Target, the FAD-binding FR-type domain of the Pseudomonas putida oxidoreductase NdmD: PTHYICEVVTRTQETGDINSYWLKPIGYPLPAFSPGMHISITTPEGSIRQYSLVNGPDERESFIIGVKKEIQSRGGSRSMHEDVKVGTQLKVTLPRNGFPLV

Starting binder, a nanobody: EVQLVESGGGLVQPGGSLRLSCAASGFTLSDYLMHWVRQAPGKGLEWIGRIFSRRLINYAPSLKSLVTISRDNSKNTLYLQMNSLRAEDTATYYCVRIRFGYSFLGDGHWGQGTTVTVSS

Here is the predicted structure of the unmutated complex.
């Protein structure tokens, strides 16, 4: 599938304005992906944002992303911080093009 | 203005070690996703690894046992420790900053690079 509904299974505060999120696809195994790949998330605010996957080689059960809360405007990344908690479901789409790395 | 300045490259013998530095200015290093990549002469870009936080540091599988990425927030500096260097590690090494919400390395800020030559 090109679209996933993912459940947030872990949220961790990395700094005062950066959270990490583990997103588990519901009903599907994690697809294959490469370094430098990103995912697109429809945020609670409604905009679509792209986040780099920060998974290690052995971290294959969830998509892992980092999200910085932007201080000066209300936007997609801010709504991730304010409205997304463990158990929240998000629409996730894999992009077709990234900057490929080896 | 945002700047990334790599240093620490040079000539090293096979089996040797080097630590590369990436001094950041104009932003706080820990607020961004940072990568190391390299480019051997006449070759494409090769991803080495990335650091998101002290707990989320990832490496290319082929380099995992040979490299370590770290950062020193008090100096706003990213490091790449490389061990057991071989001729195939000869390359220009870059640090790259990616903004959260923008995920492509092509959209990132790149330093000018530092060159490592491994030669017997």
């Amino acid at each position: 599938p090109t679209h996933y509904i993912c459940e947030v299974v872990t949220r961790t505060q990395e700094t005062g304005d950066i959270n990490s999120y583990w997103l588990k696809p519901i009903g599907y195994p994690l697809p294959a992906f490469s370094p430098g790949m990103h995912i697109s998330i429809t945020t609670p605010e409604g905009s679509i944002r792209q986040y780099s996957l920060v998974n290690g080689p052995d971290e294959r059960e969830s998509f892992i992303i980092g999200v910085k809360k932007e201080i000066q405007s209300r936007g997609g990344s801010r709504s991730m911080h304010e409205d997304v908690k463990v158990g929240t479901q998000l629409k996730v789409t894999l992009p077709r093009n990234g900057f490929p790395l080896v | 203005e945002v700047q990334l300045v790599e240093s620490g490259g040079g000539l090293v013998q096979p089996g040797g070690s080097l630590r590369l530095s990436c001094a950041a200015s104009g932003f706080t290093l820990s607020d961004y996703l940072m990568h190391w990549v390299r480019q051997a002469p006449g070759k494409g870009l090769e991803w080495i690894g990335r650091i998101f936080s002290r707990r989320l540091i990832n490496y290319a599988p082929s380099l995992k046992s040979l490299v370590t990425i770290s950062r020193d927030n008090s100096k706003n500096t990213l490091y790449l420790q490389m061990n057991s260097l071989r001729a195939e590690d000869t390359a220009t090494y870059y640090c790259v900053r990616i903004r959260f919400g923008y995920s492509f390395l092509g959209d990132g800020h790149w330093g000018q690079g530092t060159t490592v030559t491994v030669s017997s």

The site spans target strands bearing E14, I18, R49 to S52, G66 and K68, together with target loops around P35, L53 to E59 and F99 to V102. All structures and binding outcomes here are computed, not measured. Numbering runs sequentially along each chain, without an antibody scheme, and residues belong to the binder unless marked as the target's.

## Mutant 1

G101 lies in CDR3 of the starting binder, which has no reliable docked position. Could you help me understand how G101E affects recognition of the target?

Result: Predicted recognition improves greatly, and the replacement is kept. E101 forms a salt bridge with target R49. Glycine offers no side chain, so the new charge pair probably helps anchor the loop.

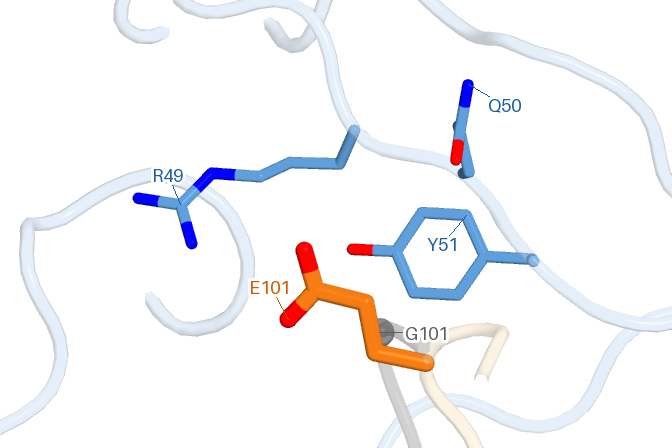
G101E, with the old residue gray, the new one orange, and target R49, Q50 and Y51 blue. Each close-up shows one of several predicted models, with close polar atoms joined by dashes; the description keeps to bonds found in a majority of the models.

## Mutant 2

Y59 in CDR2 grazes target P35. F100 in CDR3 rests on target I18 and G66 and shares a backbone hydrogen bond with target S52. Does Y59M/F100Q strengthen binding?

Result: No, predicted binding gets far weaker, and the pair is dropped. The binder no longer docks convincingly. Putting polar glutamine on a nonpolar patch is a plausible cause, though Y59M may contribute.

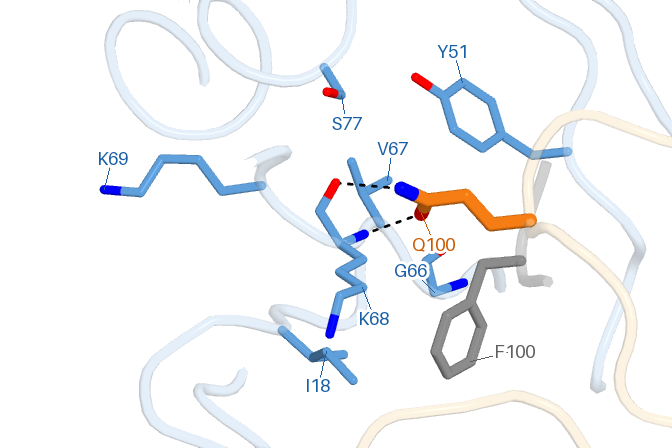
F100Q near target I18, Y51, G66 and K68.

## Mutant 3

D31 in CDR1 touches target I18 and K68. In CDR2, R50 hydrogen-bonds to the backbone of target P35, L53 and N55, while F52 covers target E14, I18, S20, V54 and G66. Which direction does binding move with D31L/R50L/F52I/F100Q?

Result: Downward, in the prediction, so G101E alone remains the best design so far. The binder shifts, Q100 moves to target Y51, V67 and K68, and I52 covers less surface. L50 cannot make arginine's side-chain hydrogen bonds. Any of these changes could matter.

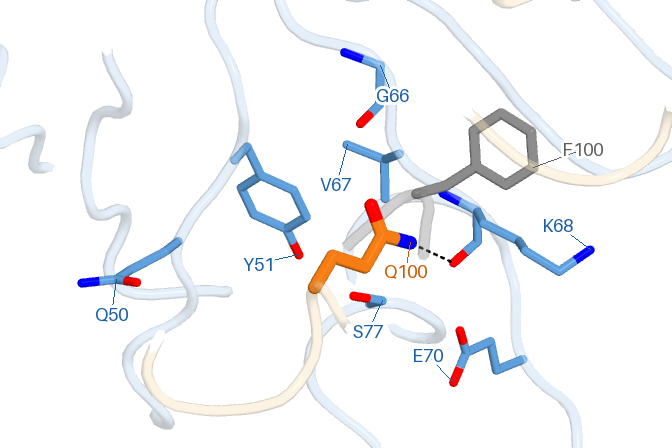
F100Q, with the old binder overlaid on the new pose, near target Y51, V67 and K68.

## Mutant 4

S30 in CDR1 skims target T15 and I18. N58 in CDR2 touches target P35 and G56 and hydrogen-bonds to the backbone of target N55. Does S30Y/N58F disrupt association?

Result: No, modelled association is promoted, and both replacements are kept. Y30 lies against target T15, F58 covers target V54 to G56, and R55 gains a salt bridge with target E14. Either ring may help by burying more surface.

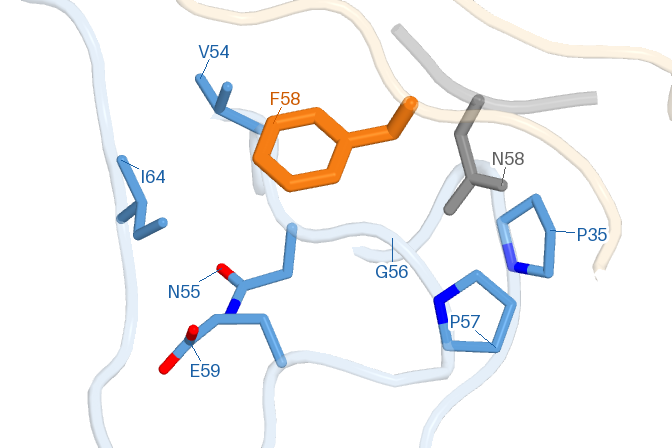
N58F beside target P35, V54, N55 and G56.

## Mutant 5

R55 in CDR2 now pairs with target E14. True or false: with R55N, the binder no longer binds as well as the best design so far?

Result: False; it is predicted to bind about as well, and R55 stays. N55 makes no lasting contact, suggesting that the salt bridge adds little.

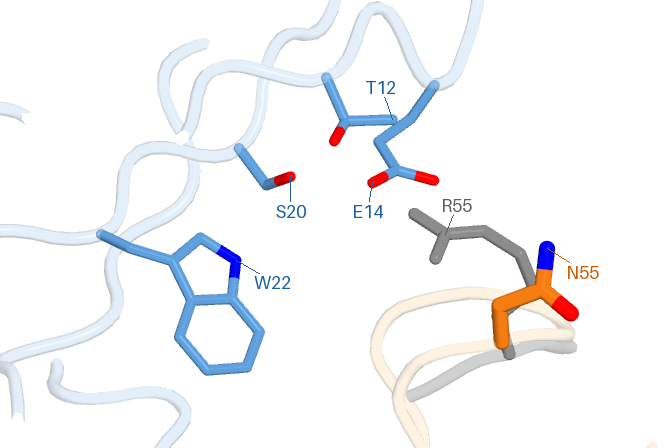
R55N near target T12, E14 and W22.

## Mutant 6

R50 hydrogen-bonds to the backbone of target V54 and N55, and S53 in CDR2 brushes target E14. How would you evaluate the effect of R50M/S53K on affinity?

Result: Computed affinity decreases, and neither is kept. M50 touches the same residues without hydrogen bonds. K53 lies against target E14, T15 and I18, while D31 loses a salt bridge with target K68. Losing arginine's hydrogen-bond donors may be the cost, although the two replacements cannot be separated.

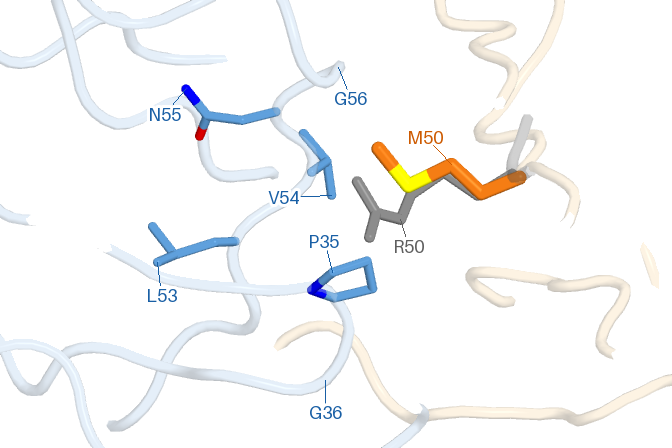
R50M beside target L53, V54 and N55.

## Mutant 7

R99 in CDR3 uses its backbone to hydrogen-bond with target S52. What does R99D do to recognition?

Result: Predicted recognition probably suffers, so R99 stays. D99 keeps the same bond, and the contacts do not explain why reversing the charge would hurt.

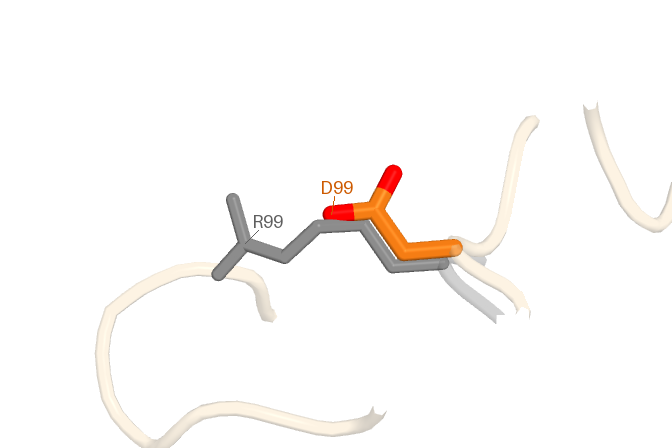
R99D, with no target residue close enough to draw.

## Mutant 8

F58 lies across target V54, N55 and G56. Does F58K strengthen binding?

Result: No, modelled binding probably gets weaker, and F58 stays. K58 forms a salt bridge with target D58, but the binder shifts and R50 loses its bond to target N55. The new charge pair may not repay that rearrangement.

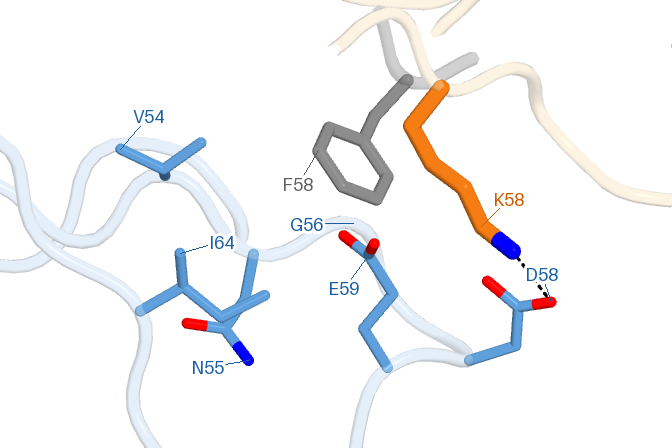
F58K near target V54, D58 and E59.

## Mutant 9

R54 in CDR2 has no persistent contact with the target. Which direction does binding move with R54K?

Result: Nowhere; predicted binding stays essentially flat, and R54 is retained. K54 also lacks a steady partner, so swapping one positive side chain for another presumably matters little.

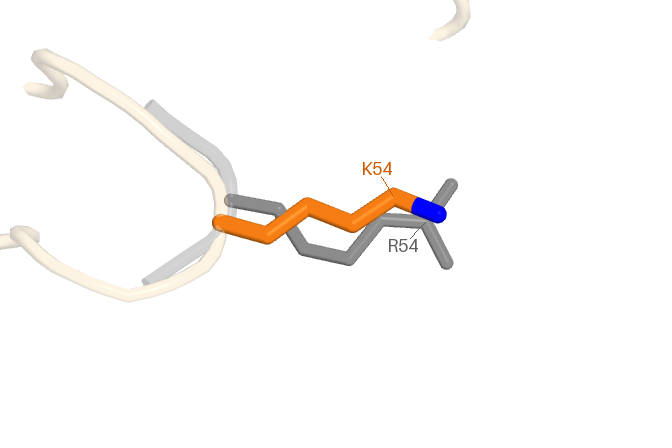
R54K, with no target residue near enough to show.

## Mutant 10

F52 and F100 both touch target I18 and G66, R55 pairs with target E14, and F58 covers target V54 to G56. Does F52I/R55T/F58A/F100L disrupt association?

Result: Yes, predicted association is severely disrupted, and the set is discarded. I52 holds only target V54 and A58 scarcely reaches the target, although T55 hydrogen-bonds to target E14 and L100 preserves the old contacts. Shrinking four side chains together may remove too much packing, but no single one can be blamed.

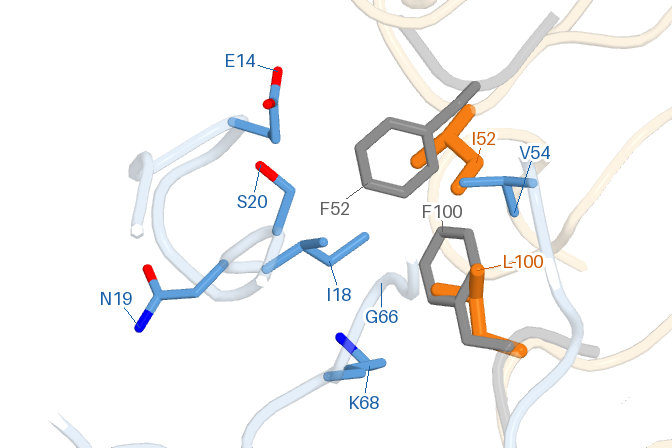
F100L and F52I near target E14, I18, V54 and G66.

## Mutant 11

F100 sits on target I18 and G66, its backbone bonded to target S52. True or false: with F100L alone, the binder binds less well than the best design so far?

Result: False; it is predicted to bind better, and L100 is carried forward. Its contacts match phenylalanine's, so they do not explain the gain, though leucine may fit the patch more comfortably. A losing combination can evidently hide a useful replacement.

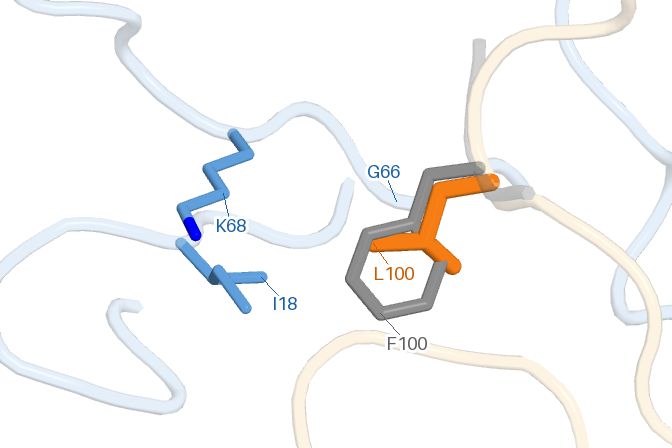
F100L beside target I18, G66 and K68.

## Mutant 12

F58 covers target V54 to G56, whereas G106 in CDR3 has no steady partner. What is the effect of F58N/G106V on affinity?

Result: There is no discernible effect on computed affinity, and neither is kept. The binder shifts, N58 hydrogen-bonds to the backbone of target N55, and V106 finds no partner. Position 58 seems not to require a ring.

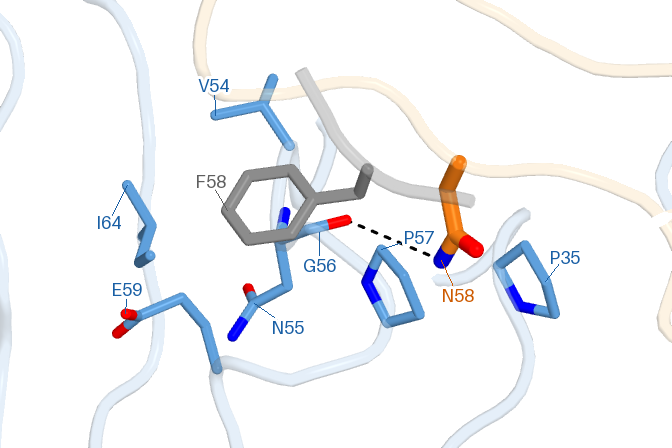
F58N beside target N55, G56 and P57.

## Mutant 13

Y59 grazes target P57. In CDR3, V96 has no lasting contact, I98 brushes target S52, and L100 rests on target I18 and G66. How does Y59F/V96I/I98N/L100M affect recognition?

Result: Predicted recognition suffers slightly, and the set is dropped. M100 retains leucine's contacts, F59 and I96 change little, and N98 loses the light touch on target S52. Nothing here clearly accounts for the small decline.

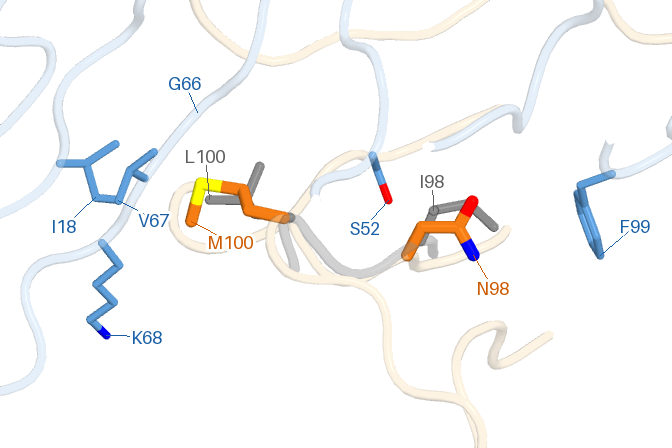
L100M and I98N near target I18, S52, G66 and F99.

## Mutant 14

F52 touches target E14, I18, V54 and G66, and the backbone of R99 bonds to target S52. Does F52I/R99D strengthen binding?

Result: No, modelled binding gets far weaker, and both are rejected. I52 keeps only target V54, while D99 retains the backbone bond. R99D already looked unfavorable alone. Isoleucine, which branches close to the backbone, may also fit poorly, but its effect is not isolated.

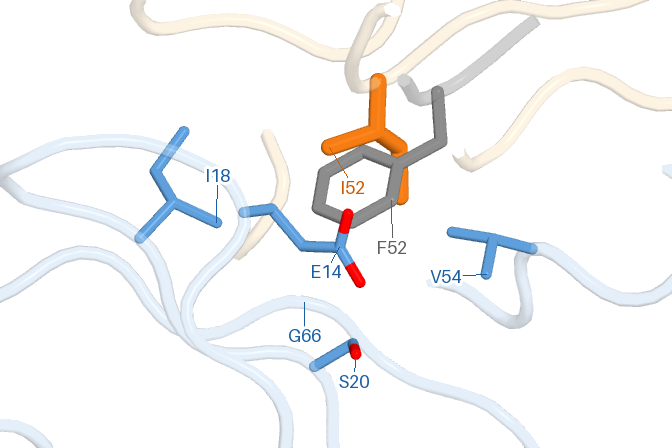
F52I near target E14, I18, V54 and G66.

## Mutant 15

D31 forms a salt bridge with target K68 but lies near the like charge of target D17. R55 touches target T12 and pairs with target E14. Which direction does binding move with D31Q/R55H?

Result: Predicted binding stays about level, so the best design so far is unchanged. Q31 rests on target I18, and H55 has no stable contact. Both salt bridges appear dispensable, though relief of the repulsion from target D17 could mask a loss.

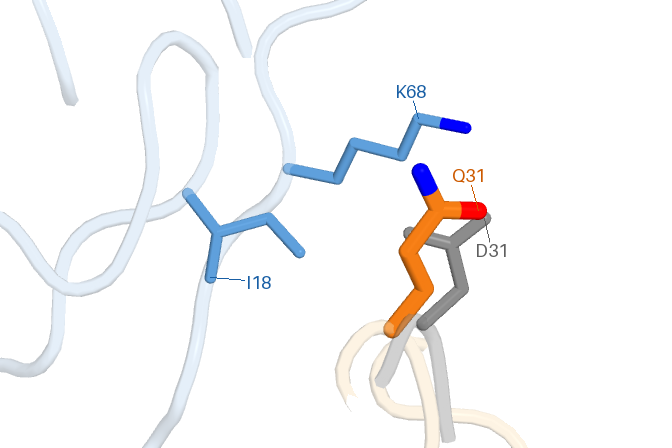
D31Q beside target I18 and K68.

## Mutant 16

F52 still spans target E14, I18, V54 and G66, while I98 only skims target S52. Does F52L/I98Q disrupt association?

Result: No, computed association is promoted, and both are kept. Q98 hydrogen-bonds to target S52 and touches target F99, while L52 holds only target V54. An amide suits the polar serine and may supply the gain, though it is not tested alone. Since I52 lost the same contacts in far poorer mutants, reduced coverage alone seems not to explain those outcomes.

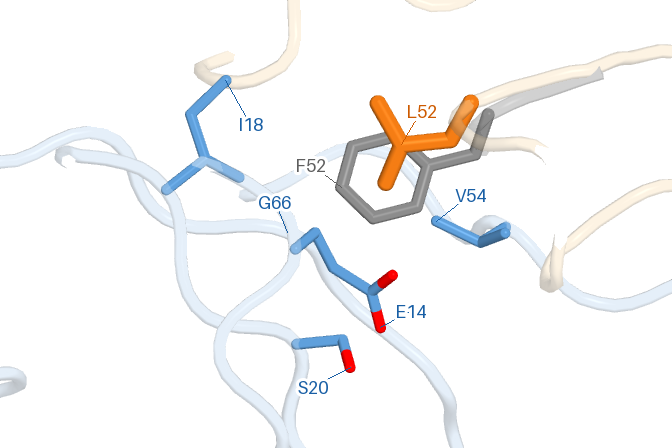
F52L near target E14, I18, V54 and G66.

## Mutant 17

R55 retains its salt bridge with target E14. True or false: with R55T, the binder no longer binds as well as the best design so far?

Result: False; predicted binding is about the same, and R55 stays. T55 hardly reaches target E14. As with asparagine and histidine, the missing bridge costs little, perhaps because water competes for these charges.

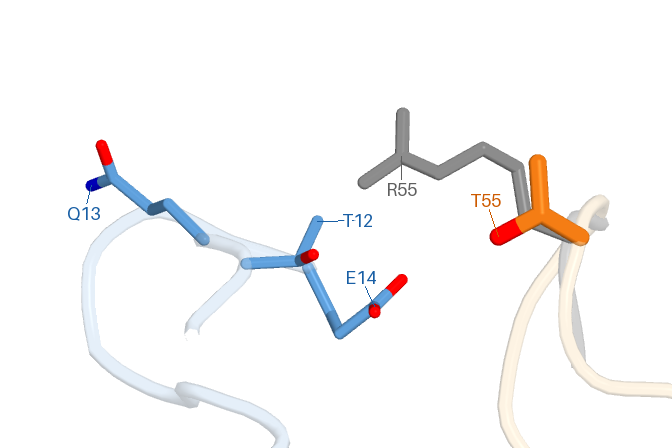
R55T near target T12, Q13 and E14.

## Mutant 18

F58 covers target V54 to G56 and I64. In CDR3, G106 has no steady contact, while D107 and G108 brush target F99. How would you evaluate the effect of F58A/G106P/D107P/G108I on affinity?

Result: Predicted affinity increases slightly, and all four are kept. I108 settles against target F99, A58 just reaches target G56, and R50 gains a salt bridge with target E59. Neither proline holds the target, but they may stiffen the loop. These changes could together offset the lost ring.

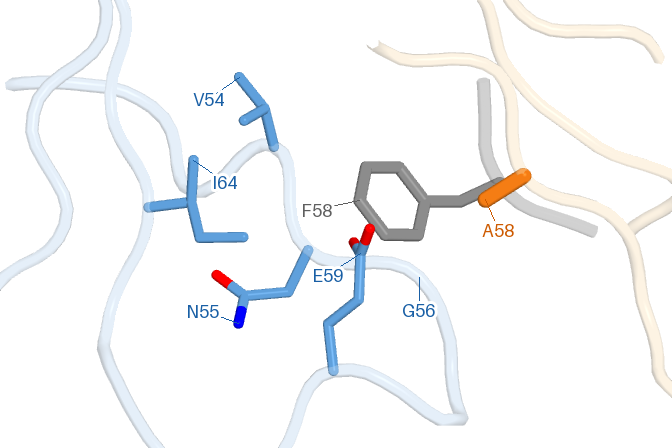
F58A near target V54, G56, E59 and I64.

## Mutant 19

Q98 hydrogen-bonds to target S52 and lies against it. Y102 in CDR3 rests on target Q50, and their backbones share a hydrogen bond. What does Q98N/Y102E do to recognition?

Result: Modelled recognition suffers, and the pair is dropped. Both hydrogen bonds survive, and E102 adds one to target H38, but the close packing against target S52 and Q50 is lost. W110 also leaves target L101. Hydrogen bonds alone may not make up for a looser fit.

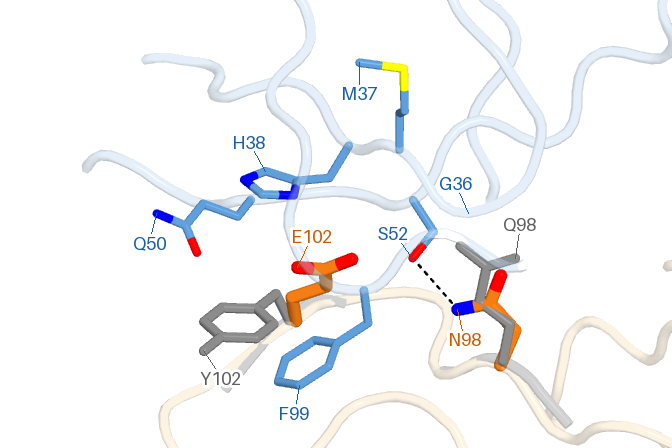
Y102E and Q98N near target H38, Q50 and S52.

## What the predictions favor

The best design overall carries S30Y/F52L/N58A/I98Q/F100L/G101E/G106P/D107P/G108I and is predicted to bind far better than the start.

Its sequence: EVQLVESGGGLVQPGGSLRLSCAASGFTLYDYLMHWVRQAPGKGLEWIGRILSRRLIAYAPSLKSLVTISRDNSKNTLYLQMNSLRAEDTATYYCVRQRLEYSFLPPIHWGQGTTVTVSS

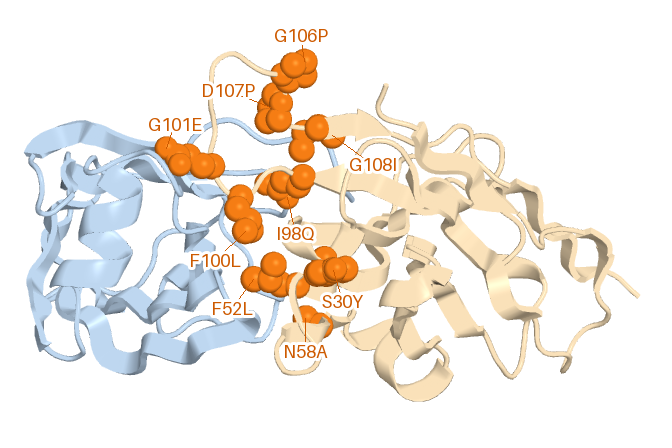
The final complex, with the target pale blue, the binder pale orange, and side chains that differ from the start as orange spheres.

The predictions favor a CDR3 whose backbone pairs with the target strand at Q50 and S52. The clearest side-chain preferences are glutamate at 101, facing target R49, and a nonpolar residue at 100 on target I18 and G66, with leucine ahead of phenylalanine. Evidence from combined replacements also supports glutamine at 98 against target S52, tyrosine at 102 against target Q50 and, more weakly, isoleucine at 108 against target F99.

Outside CDR3, the favored design keeps R50 as a hydrogen-bond donor to the target backbone and a partner for target E59. Framework W47 and W110 cover nonpolar residues in the target's loops. Position 52 accommodates leucine or phenylalanine, 54 accepts lysine, and 55 and 58 tolerate varied side chains.

The predictions probably disfavor aspartate at 99 and lysine at 58. Glutamine at 100, isoleucine at 52, glutamate at 102 and nonpolar residues at 50 also look best avoided, although each appears only alongside other replacements.